# Fitting a nanobody to a Listeria grayi protein

A methionine at the very end of the chain marks one edge of the site on our target, an HTH crp-type domain-containing protein from Listeria grayi. Every structure and binding effect here comes from computational prediction, not laboratory testing.

The target: MMKMKKTLMTNKPLAKQEYYQINKNQAFFHKGSFYILSGIIVCLYKEQFIAAYQAGDTFFMDEDIIPNLTFVAKRDTHLIASEAYMIEEKRNQLIHQFFNQLSSRLVNYSYRTEERITALFFTLGCQIGEVKNNSCTIPSIFTQKELASFTNVTREYYNALYKKWKDEAVITYSKKNWILNNWTSWVARHQM

The starting nanobody: QVQLQESGGGLVQAGGSLRLSCAASGTIFNILPMGWYRQAPGKEREFVATILSRGNTVYADSVKGRFTISRDNAKNTVYLQMNSLKPEDTAVYYCAVNLTGYPGNSYWGQGTQVTVSS

The two are predicted to dock like this:
Amino acid sequence: MMKMKKTLMTNKPLAKQEYYQINKNQAFFHKGSFYILSGIIVCLYKEQFIAAYQAGDTFFMDEDIIPNLTFVAKRDTHLIASEAYMIEEKRNQLIHQFFNQLSSRLVNYSYRTEERITALFFTLGCQIGEVKNNSCTIPSIFTQKELASFTNVTREYYNALYKKWKDEAVITYSKKNWILNNWTSWVARHQM
Amino acid sequence: QVQLQESGGGLVQAGGSLRLSCAASGTIFNILPMGWYRQAPGKEREFVATILSRGNTVYADSVKGRFTISRDNAKNTVYLQMNSLKPEDTAVYYCAVNLTGYPGNSYWGQGTQVTVSS
Repeated sequence: MMKMKKTLMTNKPLAKQEYYQINKNQAFFHKGSFYILSGIIVCLYKEQFIAAYQAGDTFFMDEDIIPNLTFVAKRDTHLIASEAYMIEEKRNQLIHQFFNQLSSRLVNYSYRTEERITALFFTLGCQIGEVKNNSCTIPSIFTQKELASFTNVTREYYNALYKKWKDEAVITYSKKNWILNNWTSWVARHQM
Repeated sequence: QVQLQESGGGLVQAGGSLRLSCAASGTIFNILPMGWYRQAPGKEREFVATILSRGNTVYADSVKGRFTISRDNAKNTVYLQMNSLKPEDTAVYYCAVNLTGYPGNSYWGQGTQVTVSS
């Protein structure tokens, strides 16, 4: 089944104080805007990475505006419904920000092969990373197969590049985290 | 829809201090890099400082130890405290925000002039 239709979702935002607990790897299918109290949610478009969200972030789901999105918890996640999507100005800002994320993915596919991968890690660092001592720590929430798919490279190419980066201490892996060393250089390379 | 307004620039003597502010209009919903860049006449725009919403900071070597970036997420405002100013710090200072975390997708302010006299 290439798509999942959620015809039972309501058009109205969820009431304030509506609380959701989502287990790791569970998909979330409720119309409205949601604030993350704890955990990690990723947004996929037809299984391709769009954005990751962590505690303190807000995301929205509206299949009538943007179909084929899937929101998946990558950790046990707690959400609370937000009234932002009921407020026209805030709804428009959420939608505009999301369209910028979509268009940025299109631009990413025009990069040279290695740059597609460094841009993905930089983006994950910005969205869900924690910087300390000039290193950015990212939870390891994707497999090598997924990371290769998101960047349109073979798994073999990804593995070869990762080995090179590990040998050069560009990226290290520890305690289920990717650690991007010398974050200053990542910021300079990717020109925010 | 997001617009940035810098303020706090001006003329200051070497060794002096200035505090720049950048207020973003509209709601910023997610963890986003925000920062300061500067451009001196005849030179390319250069990175000064970046802060993530979790308070992680990155500085250019030329300003490390003298400049401090901070942010107030409730006001969607980022600050640059500039101490021990030198004539070489003279530039137009631009605020930037990246609304997506993706490279090269930043909104820019119109800039504020900082002039450091000897």

Numbering runs sequentially along each chain, not by an antibody scheme. Each round edits the incumbent, the best binder so far.

## The CDR loops and the target's tail

We begin with L to F at position 52, T to N at position 100 and S to R at position 106. The originals touch target V131, N100/Q101/Q127 and M192, respectively. Could this cost the binder some grip? Yes, the predicted grip loosens greatly. No reliable pose emerges, so contacts cannot explain why.

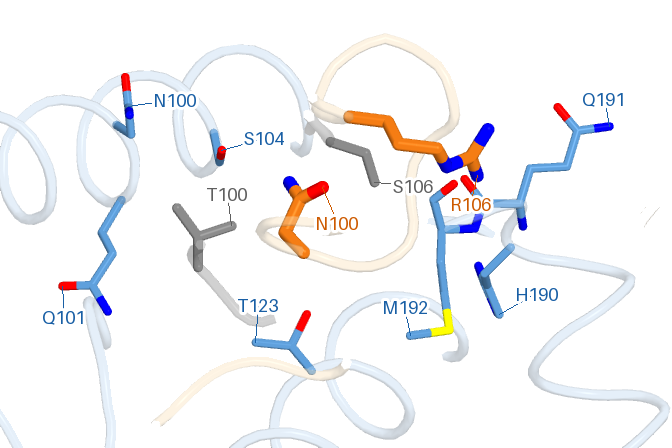
T to N at position 100 and S to R at position 106 are overlaid on the earlier pose (old side chains gray, new orange) near target N100, Q101 and M192 (blue). In every panel, a dashed line is a polar contact in that particular model; the description keeps to bonds found in a majority of the models.

Judge F to Y at position 29, nestled among target T58, A84, K90, Q93 and L94, with N to S at position 56, hydrogen-bonded to target V131: does binding drop? No, predicted binding climbs, making this the incumbent. The tyrosine keeps those neighbors and adds a backbone hydrogen bond to target Q97, while the serine touches V131 without bonding. Either edit could be responsible.

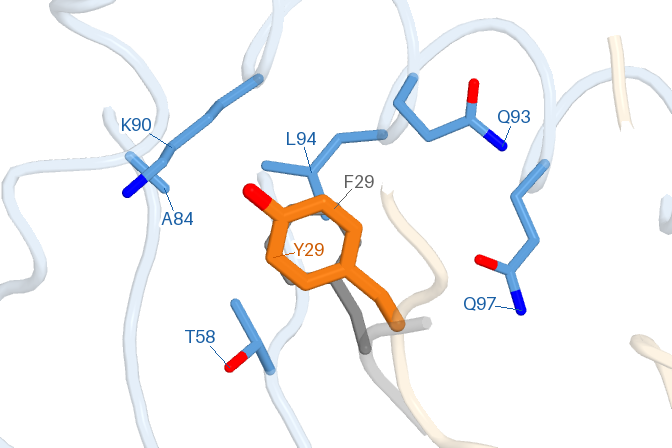
F to Y at position 29 is shown among target T58, Q93, L94 and Q97.

Next come P to L at position 33, Y to F at position 102 and S to K at position 106. The proline meets target C126, the tyrosine bonds to target I50's backbone, and the serine grazes target Q191. What happens to the complex? It is predicted to strengthen greatly, and all three edits join the incumbent. The leucine keeps C126, the phenylalanine meets target F49, and the lysine bonds to target M192's backbone. Binder T27 and L32 also gain contacts, so better packing may combine with the new bond.

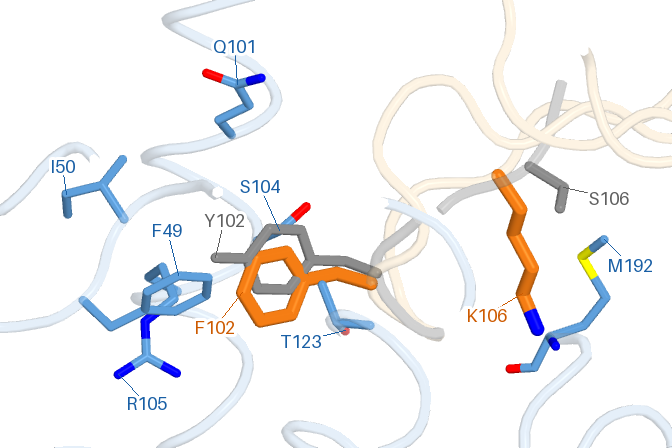
Y to F at position 102 and S to K at position 106 appear with target F49, I50 and M192.

## Along the target's helices

What's the verdict on I to V at position 28, grazing target Q93, with G to T at position 101, whose backbone bonds to target T123? Unfavorable: much weaker predicted binding. The valine's backbone bonds to Q93 and the threonine contacts target F122, T123 and C126, but binder L33 loses C126. A side chain at 101 may crowd its neighbors.

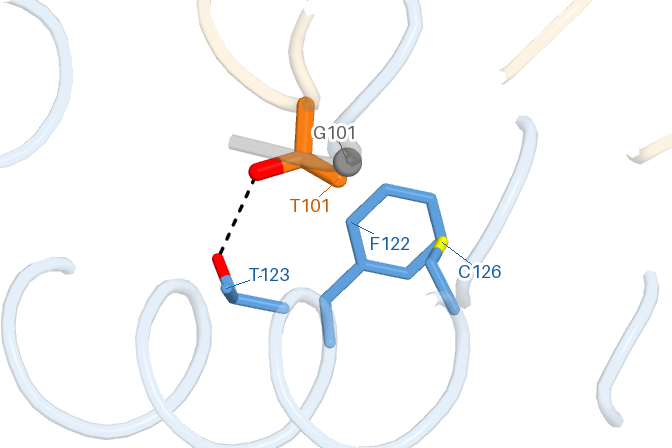
G to T at position 101 sits beside target F122, T123 and C126.

Take Y to S at position 29, against target T58, Q93 and L94, with K to Y at position 106, bonded to target M192. Would this mature affinity? No, computed affinity erodes. The serine trades T58 for target Q97, and the new tyrosine rests on target Q191 without the M192 bond. Losing the ring at 29 may contribute.

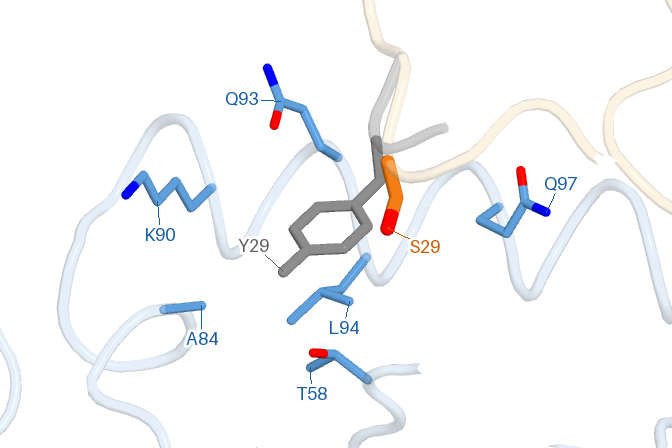
Y to S at position 29 is drawn with target T58, Q93, L94 and Q97.

Does L to H at position 33, beside target C126, plus K to S at position 106, bonded to target M192, improve complementarity? No, modelled binding worsens sharply. Both newcomers bond to target Q191, but binder T27 loses target Q93 and H96. New hydrogen bonds apparently need not repay contacts lost elsewhere.

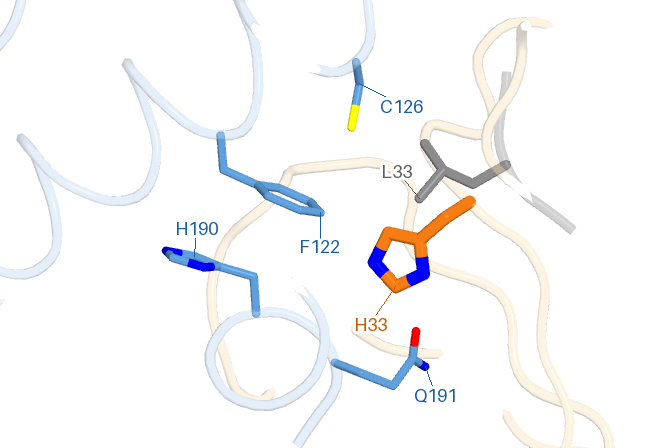
L to H at position 33 appears near target F122, C126 and Q191.

Now try L to E at position 99, K to N at position 106 and Y to F at position 107. The leucine skims target H96 and N100, while the lysine and tyrosine bond to target M192 and N100, respectively. Could the grip suffer? No, the predicted grip stays about the same, and the incumbent remains. The glutamate bonds to N100, the phenylalanine has no steady partner, and the asparagine meets target Q191. Gains and losses plausibly cancel.

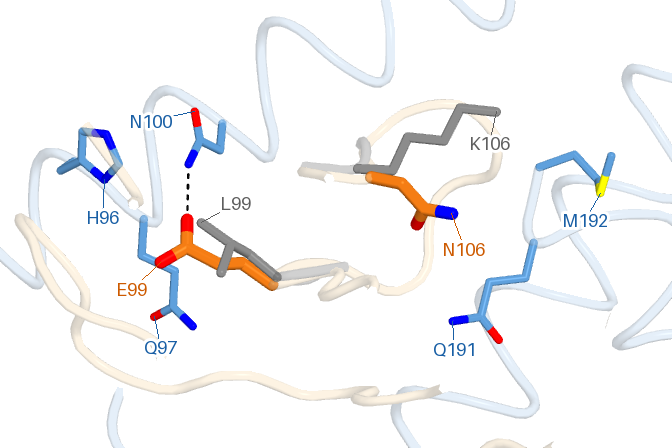
K to N at position 106 and L to E at position 99 appear with target N100, Q191 and M192.

Judge L to F at position 52, L to N at position 99 and T to A at position 100, whose originals meet target C126, H96/N100 (lightly) and N100/Q101/Q127, respectively. Does binding drop? Yes, predicted binding drops steeply. The phenylalanine adds target W183 and the asparagine stays peripheral. The alanine keeps only the backbone bond to Q127, suggesting that threonine's side-chain packing matters.

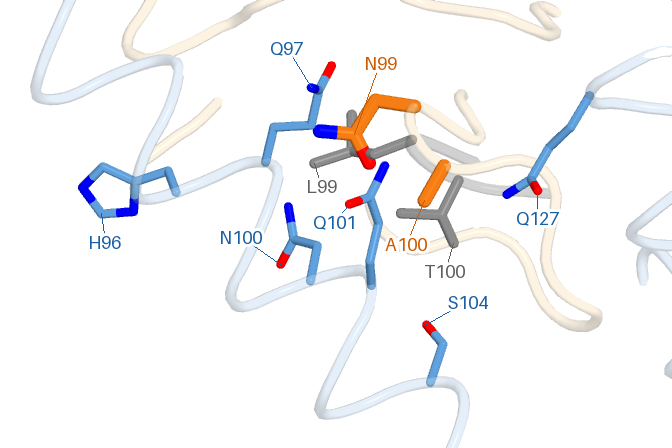
T to A at position 100 and L to N at position 99 appear with target N100, Q101 and Q127.

## The flanks and the CDR3 turn

What's the verdict on V to L at position 58, against target T184 and V187, with K to L at position 106, bonded to target M192? Much weaker binding is predicted. Position 58 keeps its partners, but the M192 bond disappears and binder Y29 and L33 lose contacts. Extra bulk may nudge the binder aside.

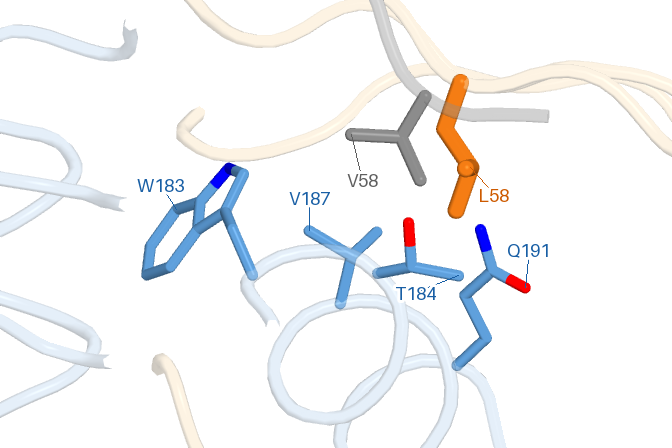
V to L at position 58 faces target T184 and V187.

Consider Y to H at position 29, Y to Q at position 59 and G to S at position 101. The originals meet target T58/Q93/L94, T184 (faintly) and T123, respectively. Would affinity mature? No, expected affinity erodes badly. The binder cannot be placed confidently, leaving the cause open.

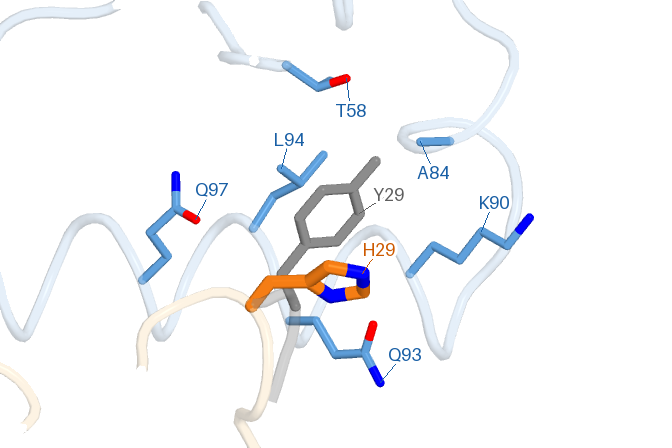
Y to H at position 29 is shown with target T58, Q93 and L94.

Does L to T at position 99, skimming target H96 and N100, plus G to A at position 101, bonded to target T123, improve the fit? No, computed binding worsens greatly. The threonine only brushes N100, the alanine meets target A119 without the T123 bond, and the pose shifts. Even a methyl group may be too much at 101.

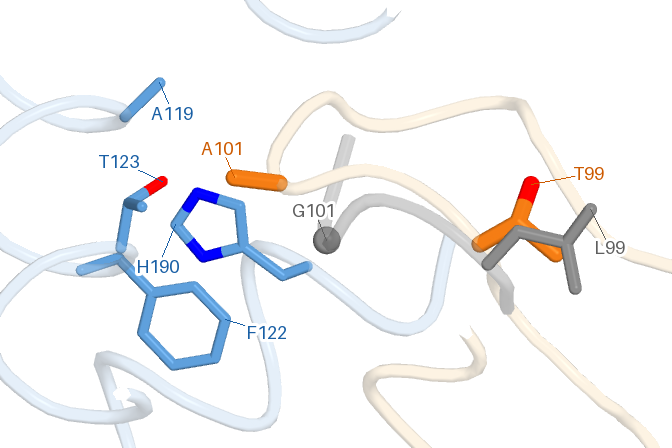
G to A at position 101 and L to T at position 99 appear near target A119 and T123, with the old binder overlaid on the new pose.

Try Y to E at position 29, L to I at position 33 and K to I at position 106, replacing the partners of target T58/Q93/L94, C126 and M192. Could this cost some grip? Yes, the modelled grip loosens. Binder I33 adds target F122, but binder E29 and I106 make only glancing contact. A charged glutamate probably suits the patch around L94 less than a ring does.

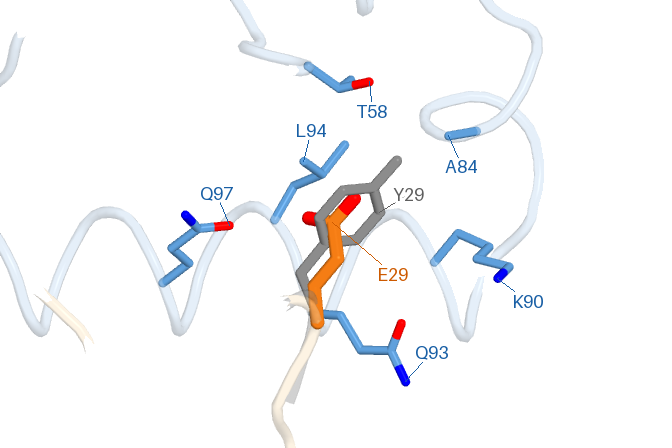
Y to E at position 29 lies near target Q93, L94 and Q97.

Judge T to P at position 100, touching target N100, Q101 and Q127, with K to R at position 106, bonded to target M192: does binding drop? Yes, predicted binding plunges. There is no dependable pose to explain it, though proline could distort the loop's backbone.

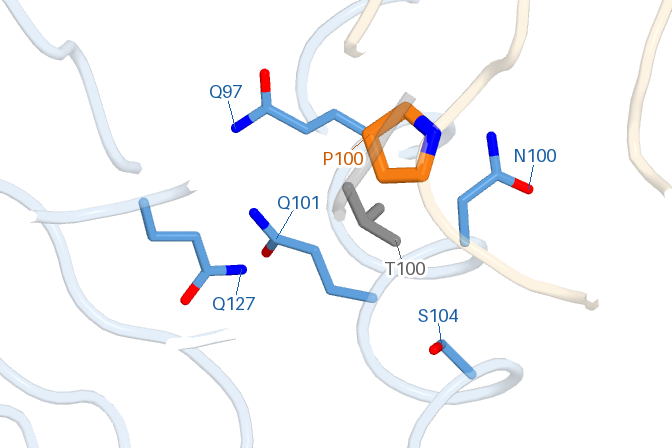
T to P at position 100 is drawn with target N100, Q101 and Q127.

What do I to L at position 28, grazing target Q93, and R to D at position 54, resting on target Q54, do to the complex? They are predicted to weaken it greatly. With no trustworthy pose, the charge reversal is only a suspect.

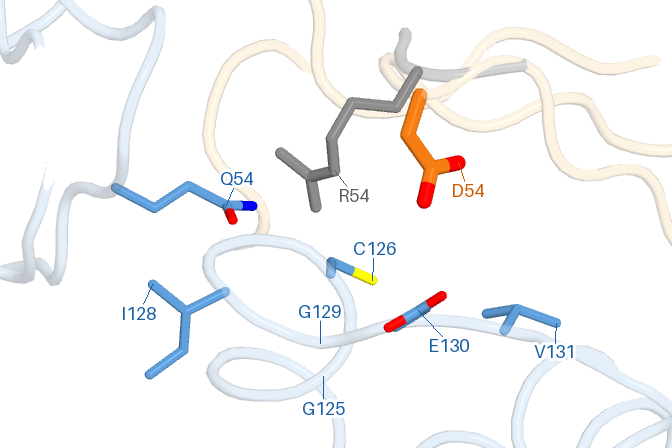
R to D at position 54 is overlaid on the earlier pose near target Q54, E130 and V131.

What's the verdict on T to R at position 100 and G to N at position 101, whose backbones bond to target Q127 and T123? Unfavorable: far weaker computed binding. The placement is uncertain, but larger side chains may not fit this turn.

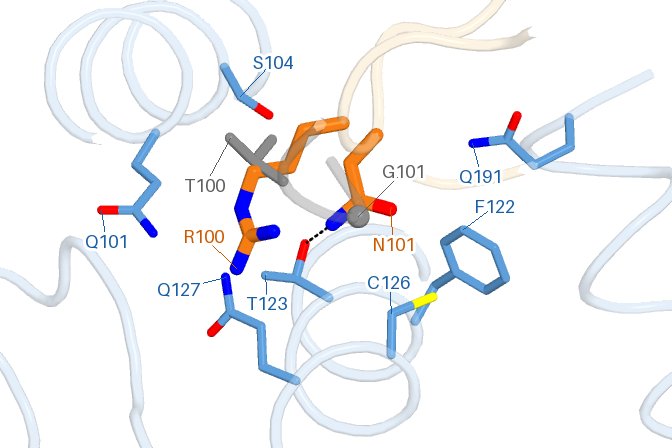
T to R at position 100 and G to N at position 101 appear with target T123 and Q127.

Would G to S at position 101, bonded to target T123, with N to D at position 105, bonded to target N100, mature affinity? No, predicted affinity erodes sharply. The serine contacts target F122, T123, C126 and Q191, yet binder L33 loses C126, again suggesting crowding. The aspartate also gives up the N100 bond.

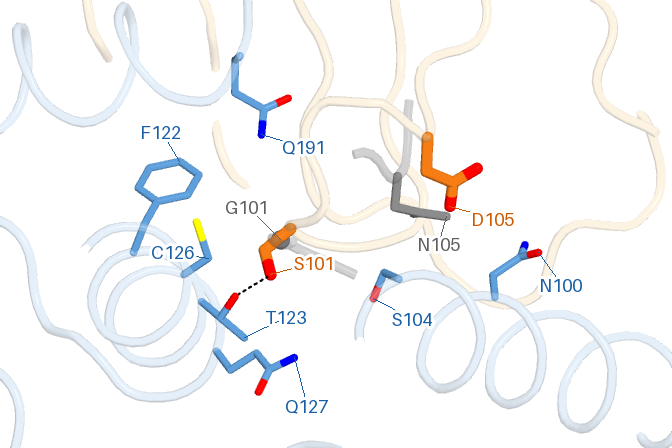
G to S at position 101 and N to D at position 105 appear with target N100, T123 and C126.

## The whole interface

The best design is the incumbent from the third round, predicted to bind far better than the start. It carries Y29, L33, S56, F102 and K106: QVQLQESGGGLVQAGGSLRLSCAASGTIYNILLMGWYRQAPGKEREFVATILSRGSTVYADSVKGRFTISRDNAKNTVYLQMNSLKPEDTAVYYCAVNLTGFPGNKYWGQGTQVTVSS

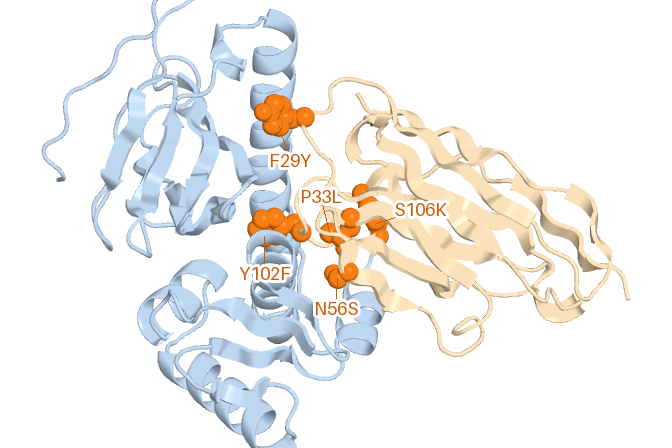
The final complex shows the target in pale blue and the binder in pale orange, with changed side chains as orange spheres.

Because edits always come in groups, single-position lessons are inferences. The predictions favor an aromatic ring at binder position 29 against target T58, Q93 and L94, leucine at 33 beside target C126, and phenylalanine at 102 near target F49. Lysine at 106 suits the target's terminal M192, although asparagine is tolerated in one combination.

Above all, they favor keeping binder T100 and G101, whose backbones bond to target Q127 and T123: every variant altering either fares far worse. They also argue against small or charged replacements at 29, and against chasing new hydrogen bonds at the expense of existing packing.